# Editing a minibinder against a nuclear transport factor 2 family protein

The target is a nuclear transport factor 2 family protein from Gemmatimonadaceae.

Target sequence: MDQASEAAVVRTSRAAQNLAIAVGDTAQVSSYWTDDVEIRRGLGQLVVGRNAYLRLFVPDSVAVERGTALVYERAPTSVEVSAQWPLAYEAGEWIAHLGGVSGPAVIRGRYSAQWVKRGVRWLIRGEVYVALSCAGVGCSYAAAP

Starting binder, 76 residues: NEMTPEEIRDAYMAVPRVKPKKATDYVLRLIKQLYATDDPAEKEKIDAELRALKAQADEIERLMKEAESGAGSASN

Backbone model:
Amino acid sequence: MDQASEAAVVRTSRAAQNLAIAVGDTAQVSSYWTDDVEIRRGLGQLVVGRNAYLRLFVPDSVAVERGTALVYERAPTSVEVSAQWPLAYEAGEWIAHLGGVSGPAVIRGRYSAQWVKRGVRWLIRGEVYVALSCAGVGCSYAAAP
Amino acid sequence: NEMTPEEIRDAYMAVPRVKPKKATDYVLRLIKQLYATDDPAEKEKIDAELRALKAQADEIERLMKEAESGAGSASN
């Protein structure tokens, strides 16, 4: 197993999920999670399960109309593939953009993720997010986006 | 739209892709909006979104080539 090639697959999967988020393809967004994925959100809320987490990516029609819907982007700074087990560790930076992927960054932070390989696919089993800074309307959120 | 040959081969790489139809439909809606508005600020906003989407697609393509080079360059 070529660890560098597997890391590129994980990076590709993250990038593909970023594009799916940007274009609103929720089926494709959720395709990268295990059924039982666990997420610690940027302000601390725990979310368990693919369907529960996906609801956070369905845009509110009022927010879309007002240009205030958040579009998330994750940028890995490292991906480490285990030599012995079908596991990978991703760490990076995340941004909540306002109104589109080119929109202003209104919340920023860091994250880490555990990936598991099932068959030929890499899936996210868990993520931990921390919100570290905000701008504009991003500073008004009471709970993590 | 049907999958490209690259998209079909990516099943070997186990990298799910944004389906071309959903992404294509979104881009086409942005292009229609770009032509429909006379507001220069709105035009620039839409153009910036289209550029950002292209950059994301180009990054995926680059990463897929990197993954393919390590996984099996001999599969012609």

Every structure and change in binding described here was predicted, not measured.

## Step 1: V18F + I60S

With V18F + I60S, the binder was predicted to be much looser than the starting design. In helix 3, I60 had packed against target A15, A16 and L19, whereas serine only grazed the alanines. F18 in helix 1 improved contact with target L19, but binder Q56 lost it. A small polar side chain probably covered this hydrophobic patch poorly. The start remained the working design.

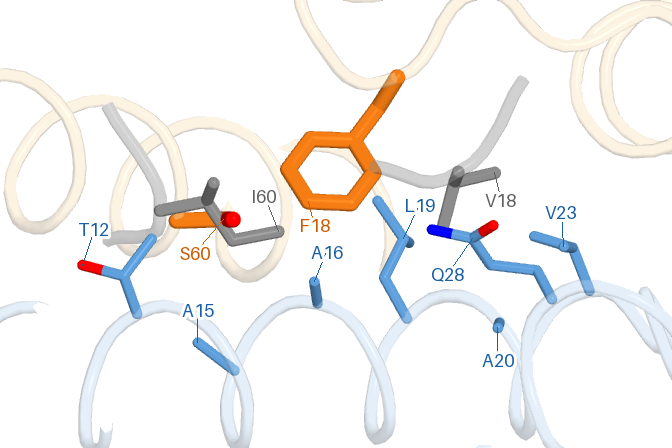
I60S and V18F near target A15, A16 and L19, with old side chains gray, new ones orange and target residues blue. The close-ups each come from a single predicted structure, whose polar contacts are dashed; only those that persist from model to model count as bonds in the text.

## Step 2: K45E + L53M

When K45E + L53M was introduced, the modelled complex was weaker. Both sit in helix 3. Binder residue 45 only brushed target S102 with either charge, while flexible M53 turned leucine's glancing contacts with target L19 and V23 into packing. The contacts did not explain the loss, and both edits were dropped.

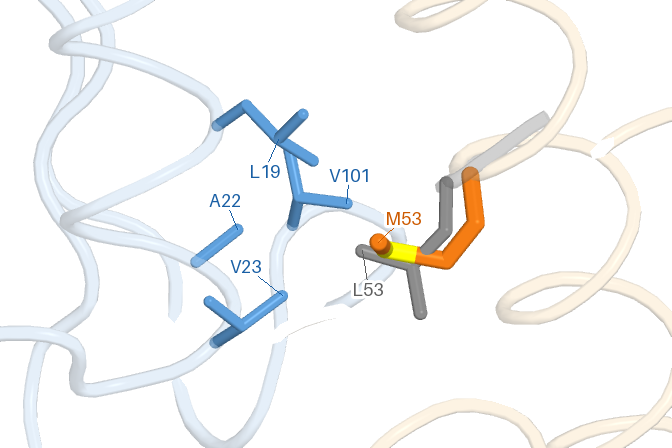
L53M beside target L19, A22, V23 and V101.

## Step 3: A23S + Y26V + A71H

The A23S + Y26V + A71H variant was expected to bind less tightly than the working design. In helix 2, serine gave up alanine's light touch on target V23, which binder residue 26 still packed against as valine. H71 hydrogen-bonded to target S5 through its side chain instead of its backbone. Thinner hydrophobic cover over target V23 may have been the cost. None was kept.

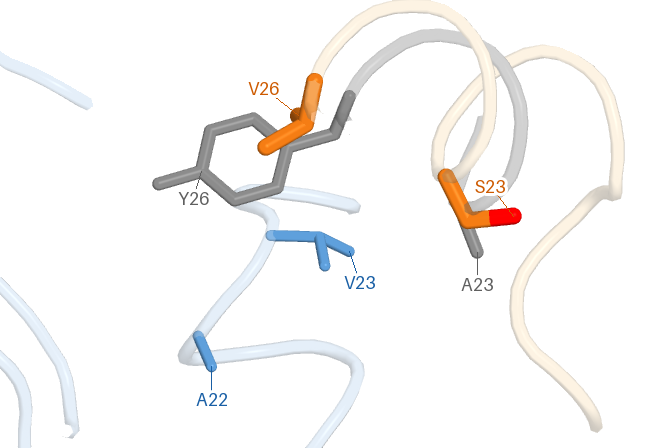
Y26V and A23S beside target A22 and V23.

## Step 4: P16K + T24S + L63V

Swapped into the working design, P16K + T24S + L63V left predicted binding about the same. Binder residues 16 and 24 had no steady target contact before or after. In helix 3, V63 kept leucine's packing on target R11 and T12 and added A8, but lost the backbone hydrogen bond to T12. Gains and losses may have cancelled, and the edits were set aside.

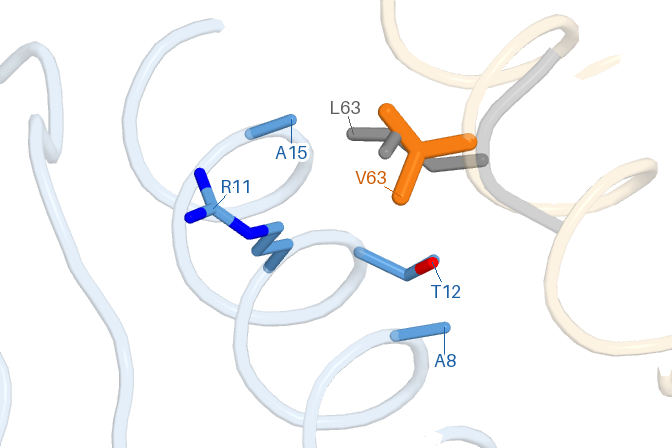
L63V among target A8, R11, T12 and A15.

## Step 5: A14K + A71L

The A14K + A71L binder was computed to be about as tight as the working design. Position 14 in helix 1 stayed clear of the target. Near the end of helix 3, L71 lost alanine's backbone hydrogen bond to target S5, suggesting that this bond mattered little. Neither edit was retained.

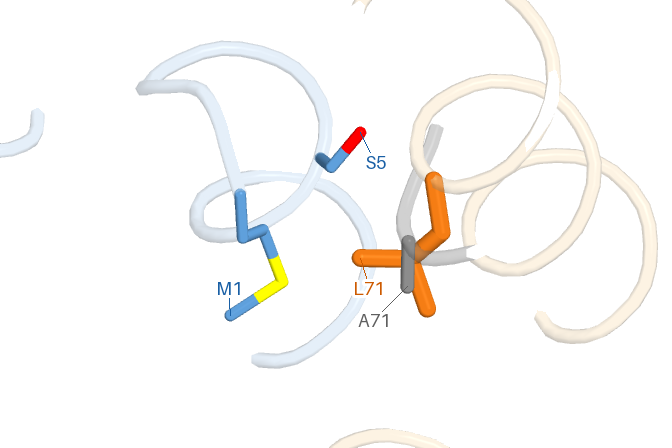
A71L near target M1 and S5.

## Step 6: P16K + L63T

When P16K + L63T was introduced, the predicted complex was tighter. K16 again made no steady contact. Threonine offers both a methyl group and a hydroxyl, and T63 kept leucine's packing and backbone bond while adding a side-chain hydrogen bond to target T12. The pose shifted: binder M64 gained a backbone bond to T12, A52 packed on target V101, and Q56 reached target N18.

Since P16K had also appeared in the neutral step 4, T63 was the likelier contributor, although it was never tested alone. Both edits entered the working design.

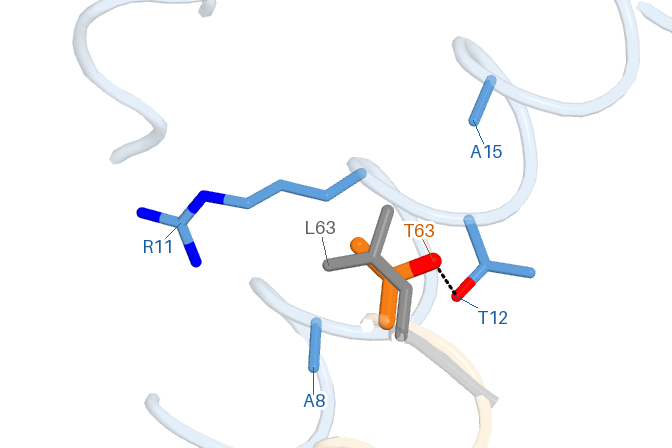
L63T among target A8, R11, T12 and A15.

## Step 7: K22Q + E66P

The K22Q + E66P variant was expected to bind far less tightly. Binder K22 in helix 2 had rested against the acidic target D25, and E66 had only skimmed target A8. The variant could not be placed reliably on the target. Proline may have disrupted helix 3, or the lysine's charge may have been missed. Both edits were discarded.

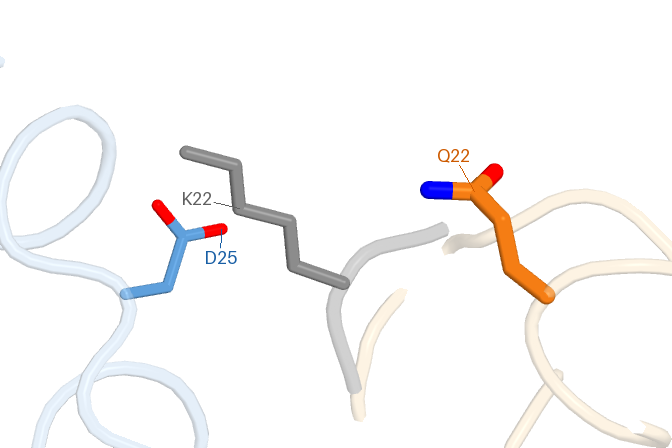
K22Q near target D25, with the variant laid onto the earlier design's pose.

## Step 8: Y26E + L53R

Swapped in together, Y26E + L53R severely impaired predicted binding. Binder Y26 had packed on target V23, and L53 on target V101. No trustworthy pose emerged afterwards, plausibly because both edits put charges against nonpolar valines. The working design was unchanged.

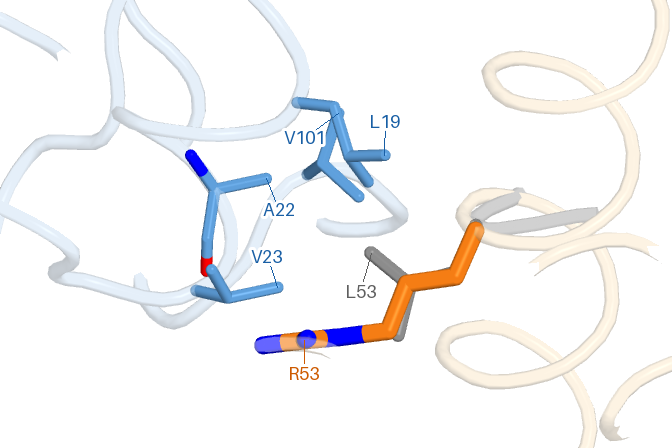
L53R near target L19, A22, V23 and V101, overlaid on the earlier design's pose.

## Step 9: L53F + E66R

The L53F + E66R binder was predicted to be much looser than the working design. Where leucine had packed only on target V101, F53 also engaged L19, A22 and V23, and R66 settled against target A8. However, binder E49 lost its packing on target G100 and hydrogen bonds to V101 and S102. The bulky ring may have pushed that loop away. Neither edit was kept.

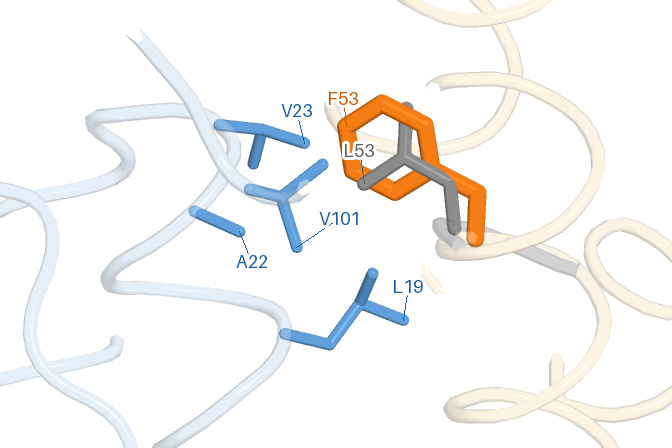
L53F among target L19, A22, V23 and V101.

## Step 10: K19G + Q33R + Q56L

When K19G + Q33R + Q56L was introduced, the modelled complex was tighter. In helix 3, L56 kept glutamine's packing on target N18 and L19 and added V101, spanning a target helix and loop. Binder E49 moved its packing from target V101 to S102. G19, in a binder loop, newly brushed target L19, while position 33 in helix 2 stayed out of contact.

Leucine between two hydrophobic residues was a plausible source of the gain, but no variant isolated it. All three edits were carried forward.

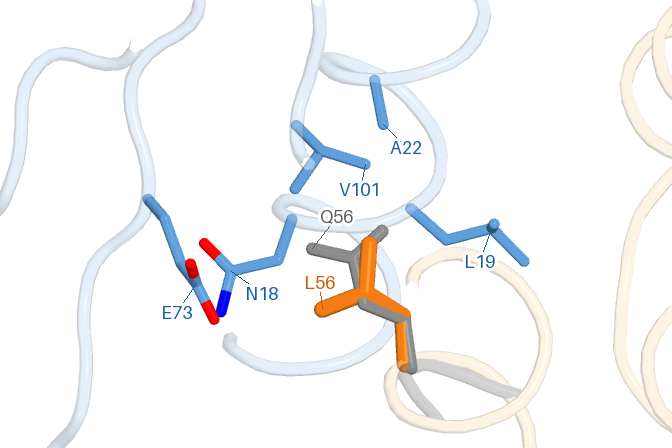
Q56L among target N18, L19, A22, E73 and V101.

## Step 11: E49R + E59P

The E49R + E59P variant was expected to bind far less tightly. Binder E49 had hydrogen-bonded to the backbone of target V101 and S102 and to the serine's side chain, while E59 had barely reached target A15. The new pose was too uncertain to read. Arginine cannot accept hydrogen bonds as a carboxylate does, and proline could have kinked helix 3. Both were dropped.

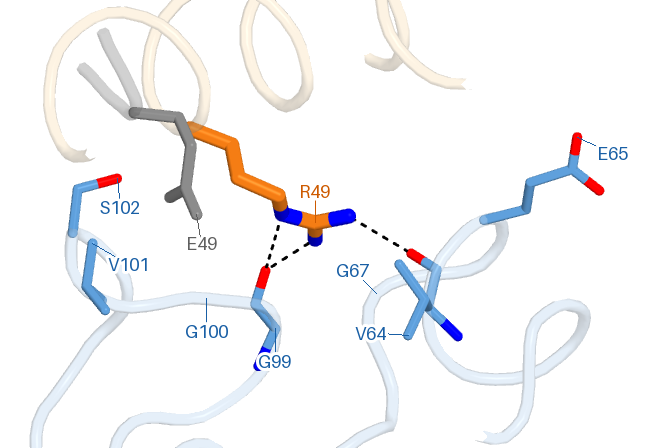
E49R near target G99, G100, V101 and S102.

## Step 12: E49D + L53I

Swapped into the working design, E49D + L53I did not appreciably alter predicted binding. The shorter D49 made fewer bonds to the target loop but still held the backbone and side chain of S102. I53 packed on target V101 as leucine had. Binder K45 gained a bond to the backbone of target G99, while L56 lost V101. Preserving an acid and a branched hydrophobe apparently sufficed, but neither edit was adopted.

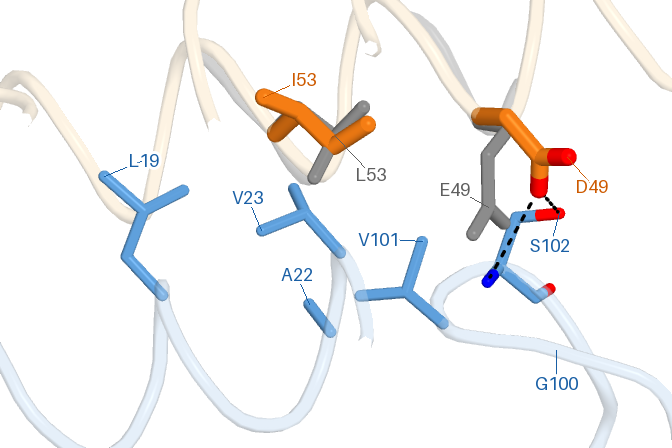
E49D and L53I near target L19, G100, V101 and S102.

## Step 13: E49R + L53E + I60V

With E49R + L53E + I60V, the binder was computed to be much looser. The original residues had gripped the target's G100–S102 loop, V101 and the A15/A16/L19 patch, respectively, and the variant had no dependable pose. Losing the acid at 49 and placing a charge at 53 both echoed earlier predicted losses, though the smaller V60 could also have contributed. None was retained.

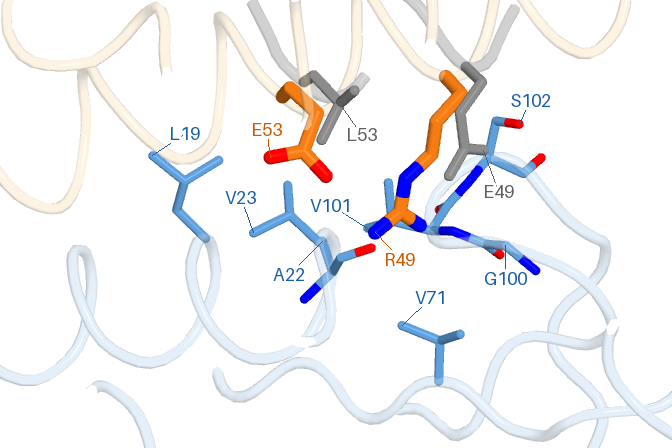
E49R and L53E near target L19, V101 and S102, laid onto the earlier design's pose.

## Step 14: A23V + K45Q

When A23V + K45Q was introduced, the predicted complex was far weaker. Valine at binder position 23 packed on target L19 and V23, as alanine by now did, and residue 45 remained marginal near target S102. Elsewhere, binder E49 lost its backbone bond to S102 and L56 lost target V101. These small changes did not clearly account for so large a drop. Both edits were discarded.

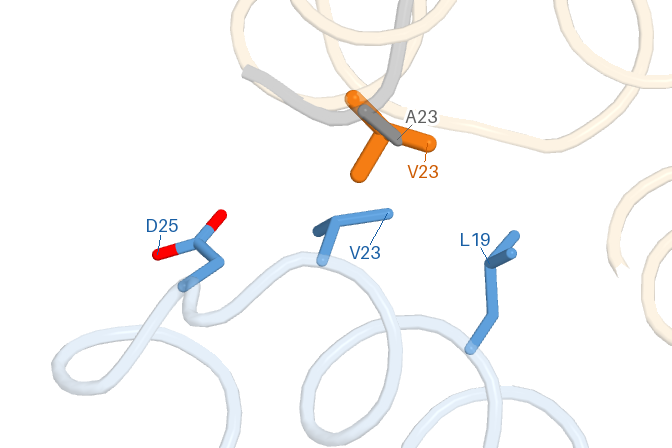
A23V beside target L19, V23 and D25.

## Step 15: A23T + T63A

The A23T + T63A variant was expected to bind about as well as the working design. Binder T23 kept alanine's contacts and resembles valine in shape, so bulk alone was a poor explanation for step 14. A63 lost the side-chain bond to target T12 but kept the backbone bond and packing. The hydroxyl therefore seemed dispensable, or was offset by new contacts such as binder P20 on target Q28. The edits were not adopted.

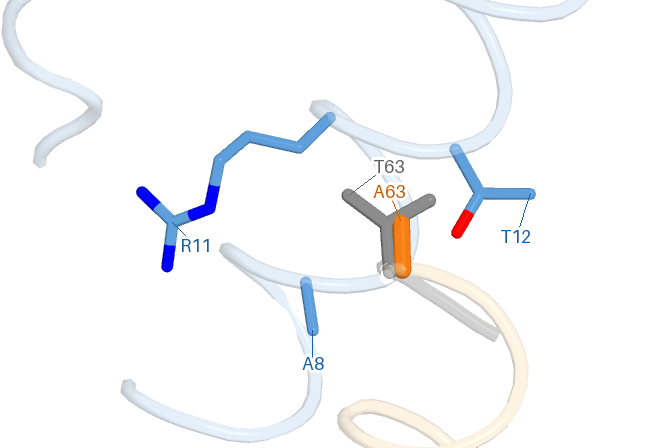
T63A beside target A8, R11 and T12.

## Step 16: A52R + A67V

Swapped in, A52R + A67V left modelled binding essentially unchanged. In helix 3, R52 kept alanine's packing on target V101 and S102 and formed a salt bridge with target E73. V67 traded a backbone bond to target S5 for packing on V9. Binder E49 lost part of its hold on the loop, perhaps cancelling the gains. Neither edit was kept.

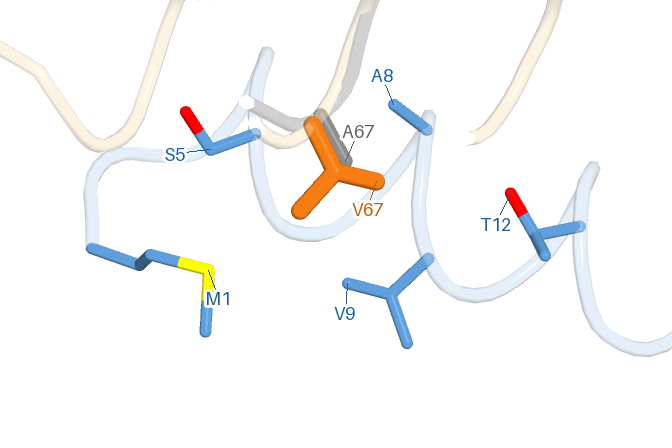
A67V near target S5, A8 and V9.

## The resulting design

The best design came from step 10 and carried P16K + K19G + Q33R + Q56L + L63T. It had a confidently modelled interface and was predicted to bind far more tightly than the start.

Final binder: NEMTPEEIRDAYMAVKRVGPKKATDYVLRLIKRLYATDDPAEKEKIDAELRALKALADEIERTMKEAESGAGSASN

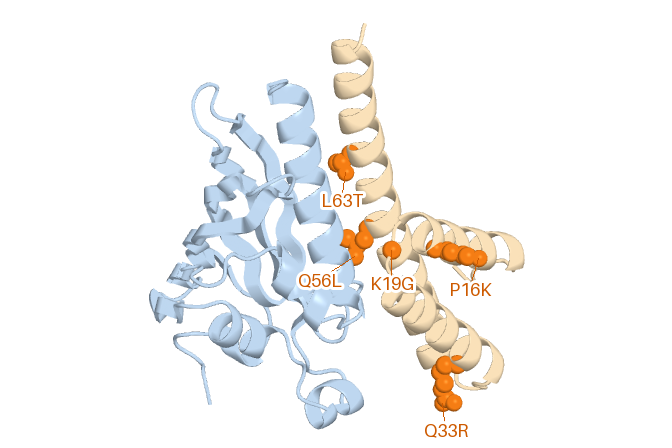
The whole final complex, with the target pale blue, the binder pale orange and the side chains that differ from the start as orange spheres.

## What this target wants

The predictions favor an intact helix 3 with a hydrophobic middle: leucine or isoleucine at binder position 53 against target V101, leucine at 56 between target L19 and V101, and isoleucine at 60 over target A15, A16 and L19. They favor an acid at binder 49 to hydrogen-bond with the loop around target S102. At binder 63, threonine suited target R11 and T12, with alanine apparently tolerated, and A67 rested on target A8. On helix 2, the best design kept A23 and Y26 against target V23, and K22 beside target D25.

Because edits came in groups, the warnings are inferences. The predictions argue against proline within helix 3, arginine at binder 49, a charge or aromatic ring at 53, serine at 60, and a charge at 26. Extra contacts brought no predicted gain when E49's hold on the target loop loosened with them.